# An antibody Fv against the mitomycin resistance protein McrB

We start with an antibody Fv that sits across a patch of helices and loops on McrB, from Streptomyces lavendulae.

Target sequence: MTSSDGSDLTTLVNVGRSVARYFERIGITEIAQLRDRDPVELYERMSAAFGQRLDPCLLDTVMSAVDQAEGLPARPWWHYTPERKRLLAGEGHDRAGGTAGEGTA

Starting design: VH: QVQLVQSGAEVKKPGASVKVSCKASGYTSTNYYDNWVRQAPGQGLEWMGDILTNNGVTQYDKKFQGRVTMTRDTSISTAYMELSRLRSDDTAVYYCARQNFSFFDEDAKDVWGQGTTVTVSS VL: DIQMTQSPSFLSASVGDRVTITCRASQGIDEALAWYQQKPEKAPKRLIYAADHLESGVPSRFSGSGSGTEFTLTISSLQPEDFATYYCQQDSEPPYTFGQGTKLEIK

Here is the predicted structure of the unmutated complex.
Amino acid sequence: MTSSDGSDLTTLVNVGRSVARYFERIGITEIAQLRDRDPVELYERMSAAFGQRLDPCLLDTVMSAVDQAEGLPARPWWHYTPERKRLLAGEGHDRAGGTAGEGTA
Amino acid sequence: QVQLVQSGAEVKKPGASVKVSCKASGYTSTNYYDNWVRQAPGQGLEWMGDILTNNGVTQYDKKFQGRVTMTRDTSISTAYMELSRLRSDDTAVYYCARQNFSFFDEDAKDVWGQGTTVTVSS
Amino acid sequence: DIQMTQSPSFLSASVGDRVTITCRASQGIDEALAWYQQKPEKAPKRLIYAADHLESGVPSRFSGSGSGTEFTLTISSLQPEDFATYYCQQDSEPPYTFGQGTKLEIK
Repeated sequence: MTSSDGSDLTTLVNVGRSVARYFERIGITEIAQLRDRDPVELYERMSAAFGQRLDPCLLDTVMSAVDQAEGLPARPWWHYTPERKRLLAGEGHDRAGGTAGEGTA
Repeated sequence: QVQLVQSGAEVKKPGASVKVSCKASGYTSTNYYDNWVRQAPGQGLEWMGDILTNNGVTQYDKKFQGRVTMTRDTSISTAYMELSRLRSDDTAVYYCARQNFSFFDEDAKDVWGQGTTVTVSS
Repeated sequence: DIQMTQSPSFLSASVGDRVTITCRASQGIDEALAWYQQKPEKAPKRLIYAADHLESGVPSRFSGSGSGTEFTLTISSLQPEDFATYYCQQDSEPPYTFGQGTKLEIK
């Protein structure tokens, strides 16, 4: 049964038919399922499901979608690009508190 | 193919109001920013405000605050811009522009109406 | 309000030329910058969004670059249909202001 909160993901800003299908591939079909989700984790699941690293701008879109599900203001996906670049450039090192400063040499 | 078709030209006297419509076709969702942009004769582009179609939330340039109202009727895929207390310097072409920020979709992400000429003269 | 200043305001060039148009924002806007082309008596057309993303259907001779406060639109080999007025627009903070325009004319 589709609830009123289970409306089409394409009602979210930045989410069209193609992005909605990426979400569907990892089992997300309703906006409520995005609450409290880590957008990087969702992006990694999408990449795994398609067998390749997906375009990083998709992560910008996923970040926006999670924010909207949390009730935050809608913004174009490219407003997320600076934070996304930091997250992906610092992959694993900047995100993990106890391991962020760990030397790799 | 997506289109925005605006209502026809208007001639108004100072102090009157004008309501311009913008009908969308070829869209499958309601999640867009409908922007209103005007251009006075021989001048550049001026952003007036926008409305998010999924929830009706608006933003207006403070220059027009109190005189402009942007609405939409999702059942007929139509956005409206109403400008009240018209002055001669409101003479311009008024455009609606719909922006879909969907990533990976090949649908048009920026579509403009043909423009509506509003002439304010006594 | 964020002011957008384009330079030059007027540019004369020949078919085949490489042209650049600069847009400066009065404060940092990250990559929230779009470029538009407008021909006489026509609606504007977005060419580039998010500073460097080419809109679908726009020829690859158009490109954008920049971040923060300074942005450039480049046409690598000018074609007859490229003579138009070009506008930048910031979409970082409302009001989403346009630059004053750059009129590109045939030499």

Every structure and effect here is computed by comparing predicted complexes, and none is measured. Numbering runs sequentially along each chain. Binder residues are marked heavy or light, and unmarked residues belong to the target.

On one side, heavy Asn31, Tyr33, Leu52 and Asn54 meet the target loop from Thr11 to Val13. On the other, the light chain gathers around Trp77 and Trp78. Between them, CDR-H3 presents a cluster of phenylalanines. We compare each trial with the template, meaning the best design so far.

## Around target Trp78

Trial 1 is heavy p.Phe101Tyr, and predicted recognition of the target is about equal to the template's. Either ring rests against Pro76 and Trp78, and the backbone keeps its hydrogen bond to Trp77. The added hydroxyl seems to offer little, and phenylalanine stays.

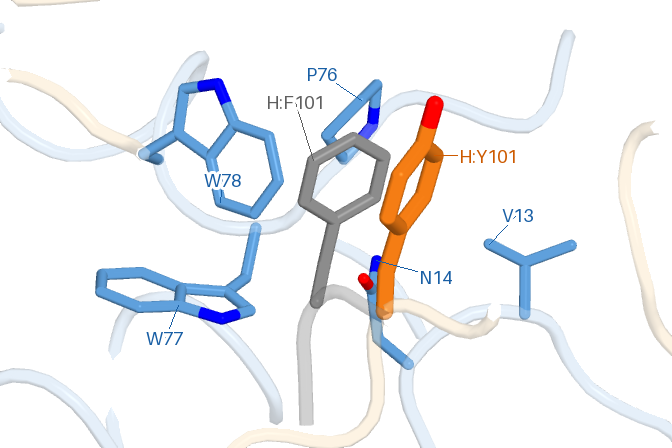
Heavy p.Phe101Tyr, with the old side chain gray, the new one orange, and target residues including Pro76, Trp77 and Trp78 blue. In every panel, a dashed line is a polar contact in that particular model; the description keeps to bonds found in a majority of the models.

With light p.Asp91Phe installed in trial 2, the binder is expected to prove far inferior. The aspartate lies against Trp78 and hydrogen-bonds to it, while its backbone bonds to His79. The phenylalanine variant cannot be placed reliably, so we can only infer that a bulky ring is a poor substitute for that polar partner.

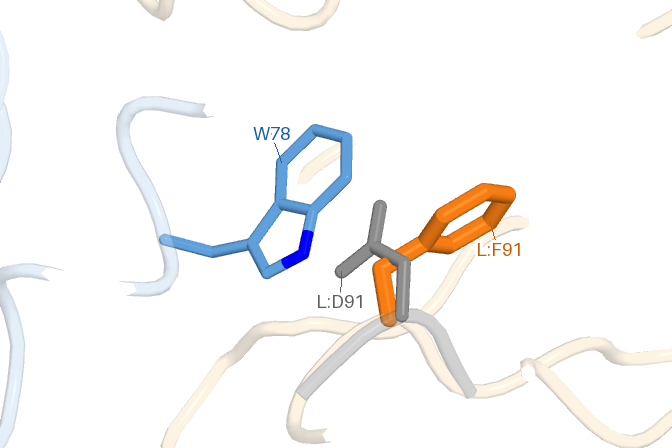
Light p.Asp91Phe beside target Trp78, with the old binder laid onto the new pose.

## CDR-H2 and target Thr11

For trial 3, heavy p.Asn54Leu, the computed outcome is flat for binding. Asparagine hydrogen-bonds to the Thr11 backbone, whereas leucine only grazes that residue. Light Glu31 also loses its salt bridge to Lys85, but new CDR-H3 contacts may compensate. We keep asparagine.

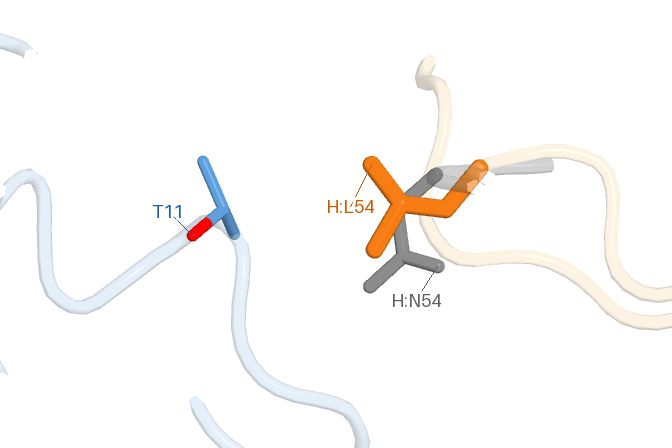
Heavy p.Asn54Leu beside target Thr11.

## Both sides of the tryptophan pair

In the heavy p.Ser102Gly variant of trial 4, predicted recognition is poorer than in the template. Serine only brushes Asn14, Val15 and Gly16. Glycine gains a backbone hydrogen bond to Trp77, but heavy Phe101 loses its own, and heavy Phe104 leaves Asp55 and Leu58. Glycine's flexibility may let the loop settle less favorably.

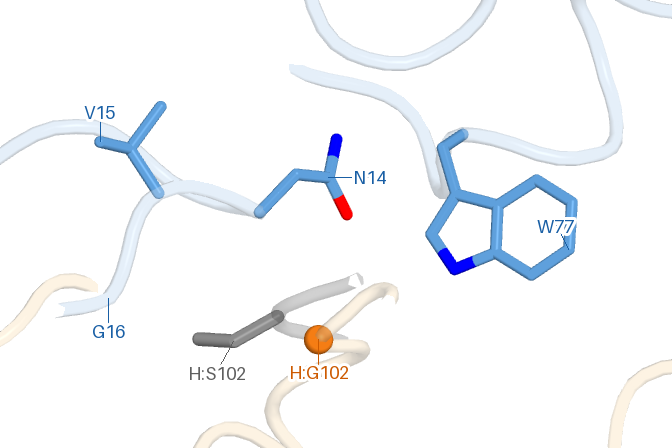
Heavy p.Ser102Gly with target Asn14, Val15, Gly16 and Trp77.

Trial 5 installs light p.Ala50Leu, and the binder is predicted to be inferior. Alanine's methyl group sits against Trp78. Leucine yields no dependable placement, though a plausible reading is that the space is too tight for it.

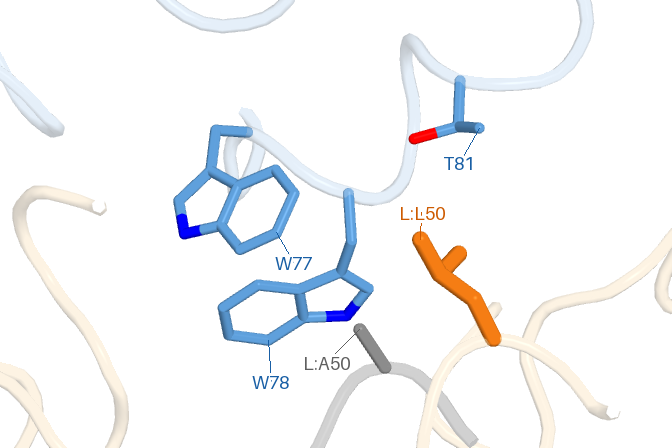
Light p.Ala50Leu with target Trp77, Trp78 and Thr81.

## CDR-H1 and target Val13

In trial 6, heavy p.Tyr33Phe computes as level with the template. The ring still meets Val13, but removing the hydroxyl removes a hydrogen bond to the Ala74 backbone. Light His53 gains contact with Ala105 at the target's tail, which might offset the loss. Our template is still the starting design.

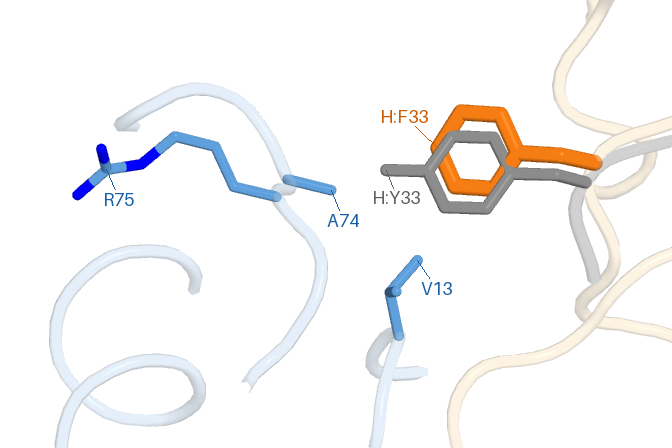
Heavy p.Tyr33Phe with target Val13, Ala74 and Arg75.

## The tip of CDR-H3

Trial 7 is heavy p.Phe103Lys, and predicted recognition improves over the template. Phenylalanine lies against Asp55, Cys57 and Trp77. Lysine keeps the Cys57 and Trp77 contacts and forms a salt bridge with Asp55. A slender chain ending in a positive charge probably suits this acidic neighbor better than an aromatic ring does. This variant becomes the template.

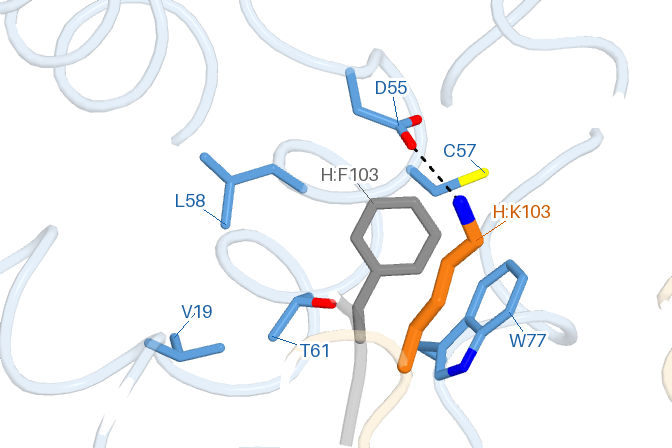
Heavy p.Phe103Lys with target residues including Asp55, Cys57 and Trp77.

With heavy p.Ser102Ala added in trial 8, the binder is expected to prove superior. In this template, serine hydrogen-bonds to the Asn14 backbone, while alanine merely skims Asn14 and Gly16. Around it, heavy Phe101 reaches Val13 and Asn14, and heavy Asp107 forms a salt bridge with Arg17. The losses include the heavy Lys103 salt bridge and the heavy Phe101 hydrogen bond to Trp77.

With so mixed an exchange, the cause is uncertain. Perhaps alanine restrains the backbone more than glycine does, without serine's need for a polar partner. We carry it forward alongside heavy Lys103.

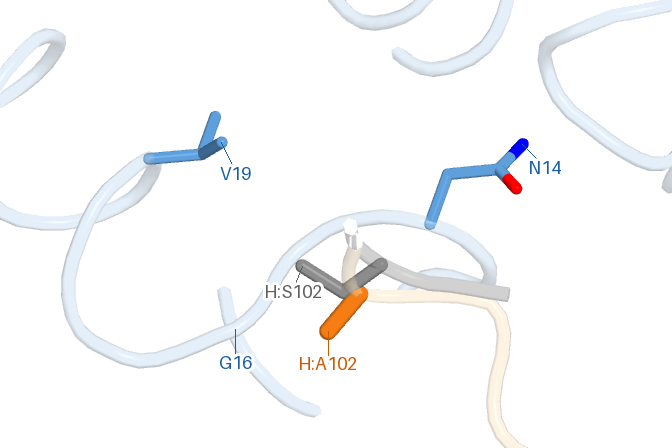
Heavy p.Ser102Ala with target Asn14, Gly16 and Val19.

## The target backbone at Thr11 and Ala74

For trial 9, heavy p.Asn54Ile, the computed outcome is negative for binding. Like leucine earlier, isoleucine gives up the Thr11 hydrogen bond and hardly reaches that residue. Heavy Asn31 also loses its bond to Leu12, and the return of the heavy Lys103 salt bridge does not rescue the design. The contrast with leucine could reflect either isoleucine's branching near the backbone or the changed template.

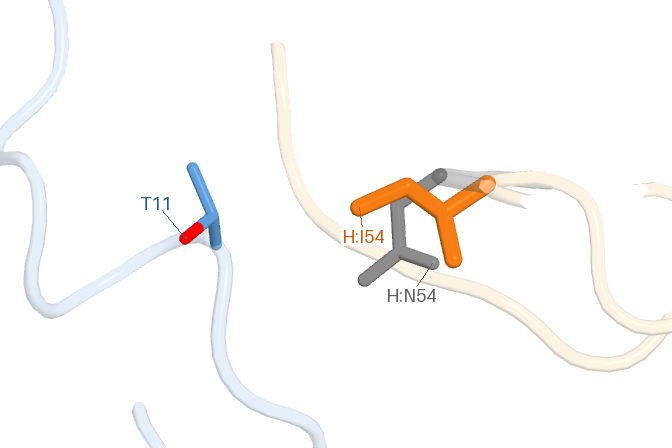
Heavy p.Asn54Ile beside target Thr11.

Trial 10 brings heavy p.Tyr33Phe to the current template, and predicted recognition is poorer. Again the ring keeps Val13 and the Ala74 bond disappears. This time heavy Asn31 also loses its Leu12 hydrogen bond, and heavy Phe101 leaves Val13. So an edit that is neutral in one background can be costly in another.

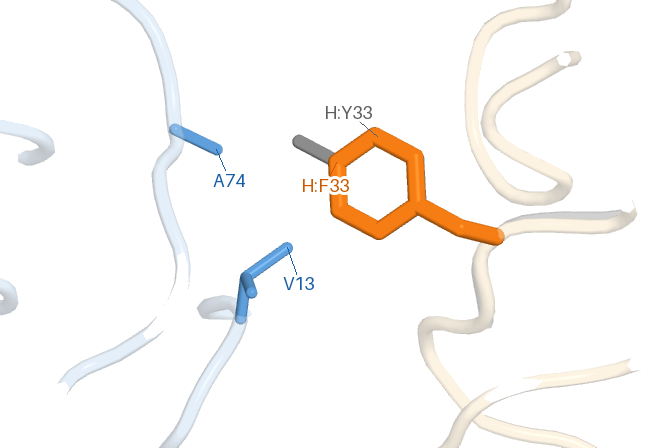
Heavy p.Tyr33Phe with target Val13 and Ala74.

## Beside target Trp77

With light p.Ala50Leu installed on this template in trial 11, the binder is predicted to be far inferior. Leucine meets Trp77 in place of alanine's partner, Trp78. Across the interface, heavy Asn31 and Asn54 lose their hydrogen bonds to Leu12 and Thr11. The extra bulk may shift the whole Fv, which would fit both trials of this edit.

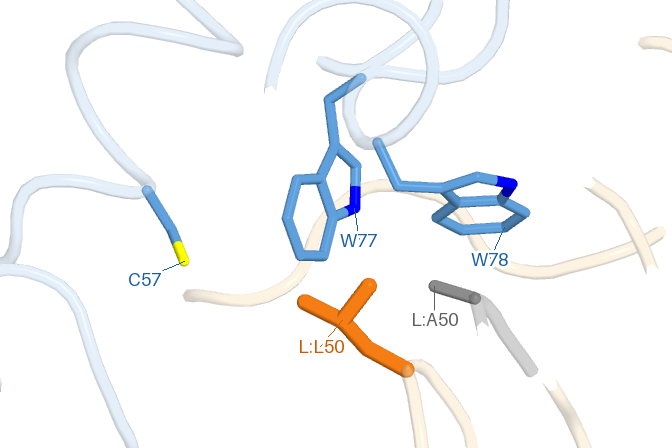
Light p.Ala50Leu with target Cys57, Trp77 and Trp78.

In trial 12, heavy p.Lys103Pro computes as slightly positive for binding. Lysine, without its salt bridge in this template, touches Cys57 and Trp77. Proline nestles against Val19, Thr61 and Trp77. Heavy Phe101 recovers its backbone bond to Trp77 while leaving Val13 and Asn14. Charge is apparently dispensable here, and a compact ring may fit well while steadying the loop. Proline joins the template.

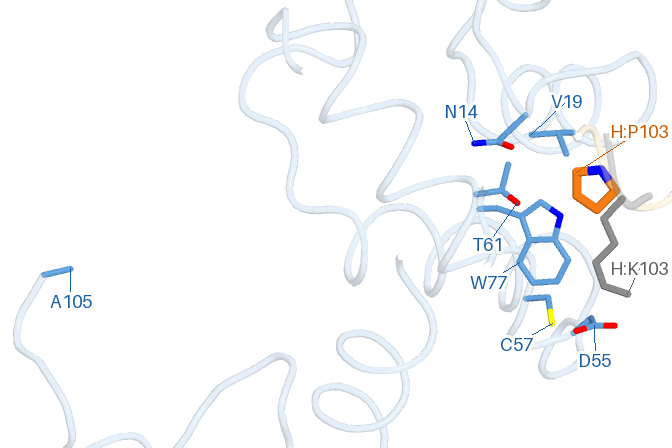
Heavy p.Lys103Pro with target residues including Val19, Cys57, Thr61 and Trp77.

## The flanks at target Leu12 and His79

In the heavy p.Asn31Met variant of trial 13, predicted recognition falls below the template's. Methionine keeps the Val13 contact but loses asparagine's hydrogen bond to the Leu12 backbone. Heavy Tyr33 and Leu52 both leave Val13, with the tyrosine settling against Ala74 and Arg75. The short amide probably helps keep this flank aligned.

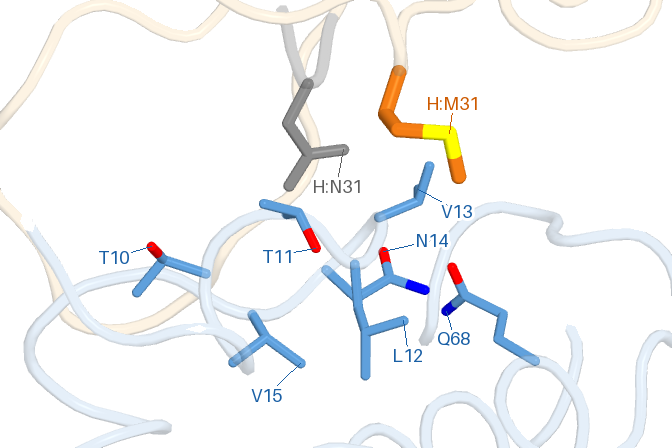
Heavy p.Asn31Met with target residues including Thr11, Leu12 and Val13.

With light p.Ser92His installed in trial 14, we have a predicted equivalent of the template. Both side chains make only glancing contact with His79. Heavy Asn31 loses touch with Val13 and heavy Asp107 loses its salt bridge, at no evident cost. Serine stays.

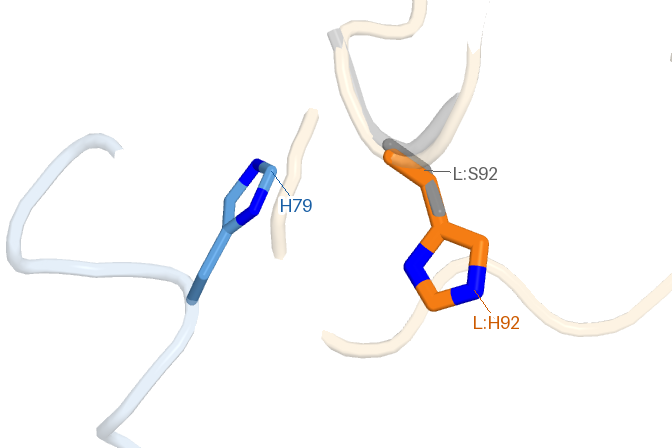
Light p.Ser92His beside target His79.

## The whole interface

The best design overall comes from trial 12 and differs from the start by heavy p.Ser102Ala and heavy p.Phe103Pro. Its predicted binding is far better than the starting design's, although confidence in the modelled interface is only moderate.

Final design: VH: QVQLVQSGAEVKKPGASVKVSCKASGYTSTNYYDNWVRQAPGQGLEWMGDILTNNGVTQYDKKFQGRVTMTRDTSISTAYMELSRLRSDDTAVYYCARQNFAPFDEDAKDVWGQGTTVTVSS VL: DIQMTQSPSFLSASVGDRVTITCRASQGIDEALAWYQQKPEKAPKRLIYAADHLESGVPSRFSGSGSGTEFTLTISSLQPEDFATYYCQQDSEPPYTFGQGTKLEIK

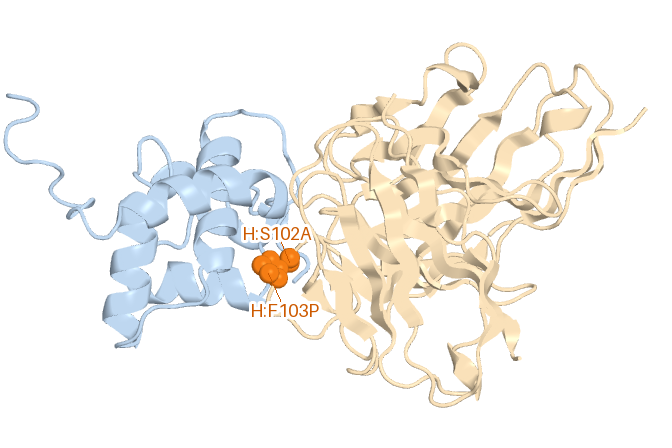
The final complex, with the target pale blue, the binder pale orange, and side chains that differ from the start as orange spheres.

So what does McrB want from a binder? At the center, the predictions favor a compact, restrained CDR-H3 tip, with alanine at heavy 102 and proline at heavy 103. Either phenylalanine or tyrosine serves at heavy 101, against Pro76 and Trp78. Heavy Phe104 against Val19 and Leu58, and heavy Asp105 bonding to Arg17 and Ser18, also carry the modelled interface, though no trial tests them directly.

Along the target's exposed backbone, the predictions favor hydrogen-bonding side chains: asparagine at heavy 31 and 54, and tyrosine at heavy 33. Beside Trp78, they favor a small alanine at light 50 and a polar aspartate at light 91.

They argue against hydrophobic bulk at those two light positions, against glycine at heavy 102, and against nonpolar replacements for the side chains that bond to the target's backbone, which are neutral at best.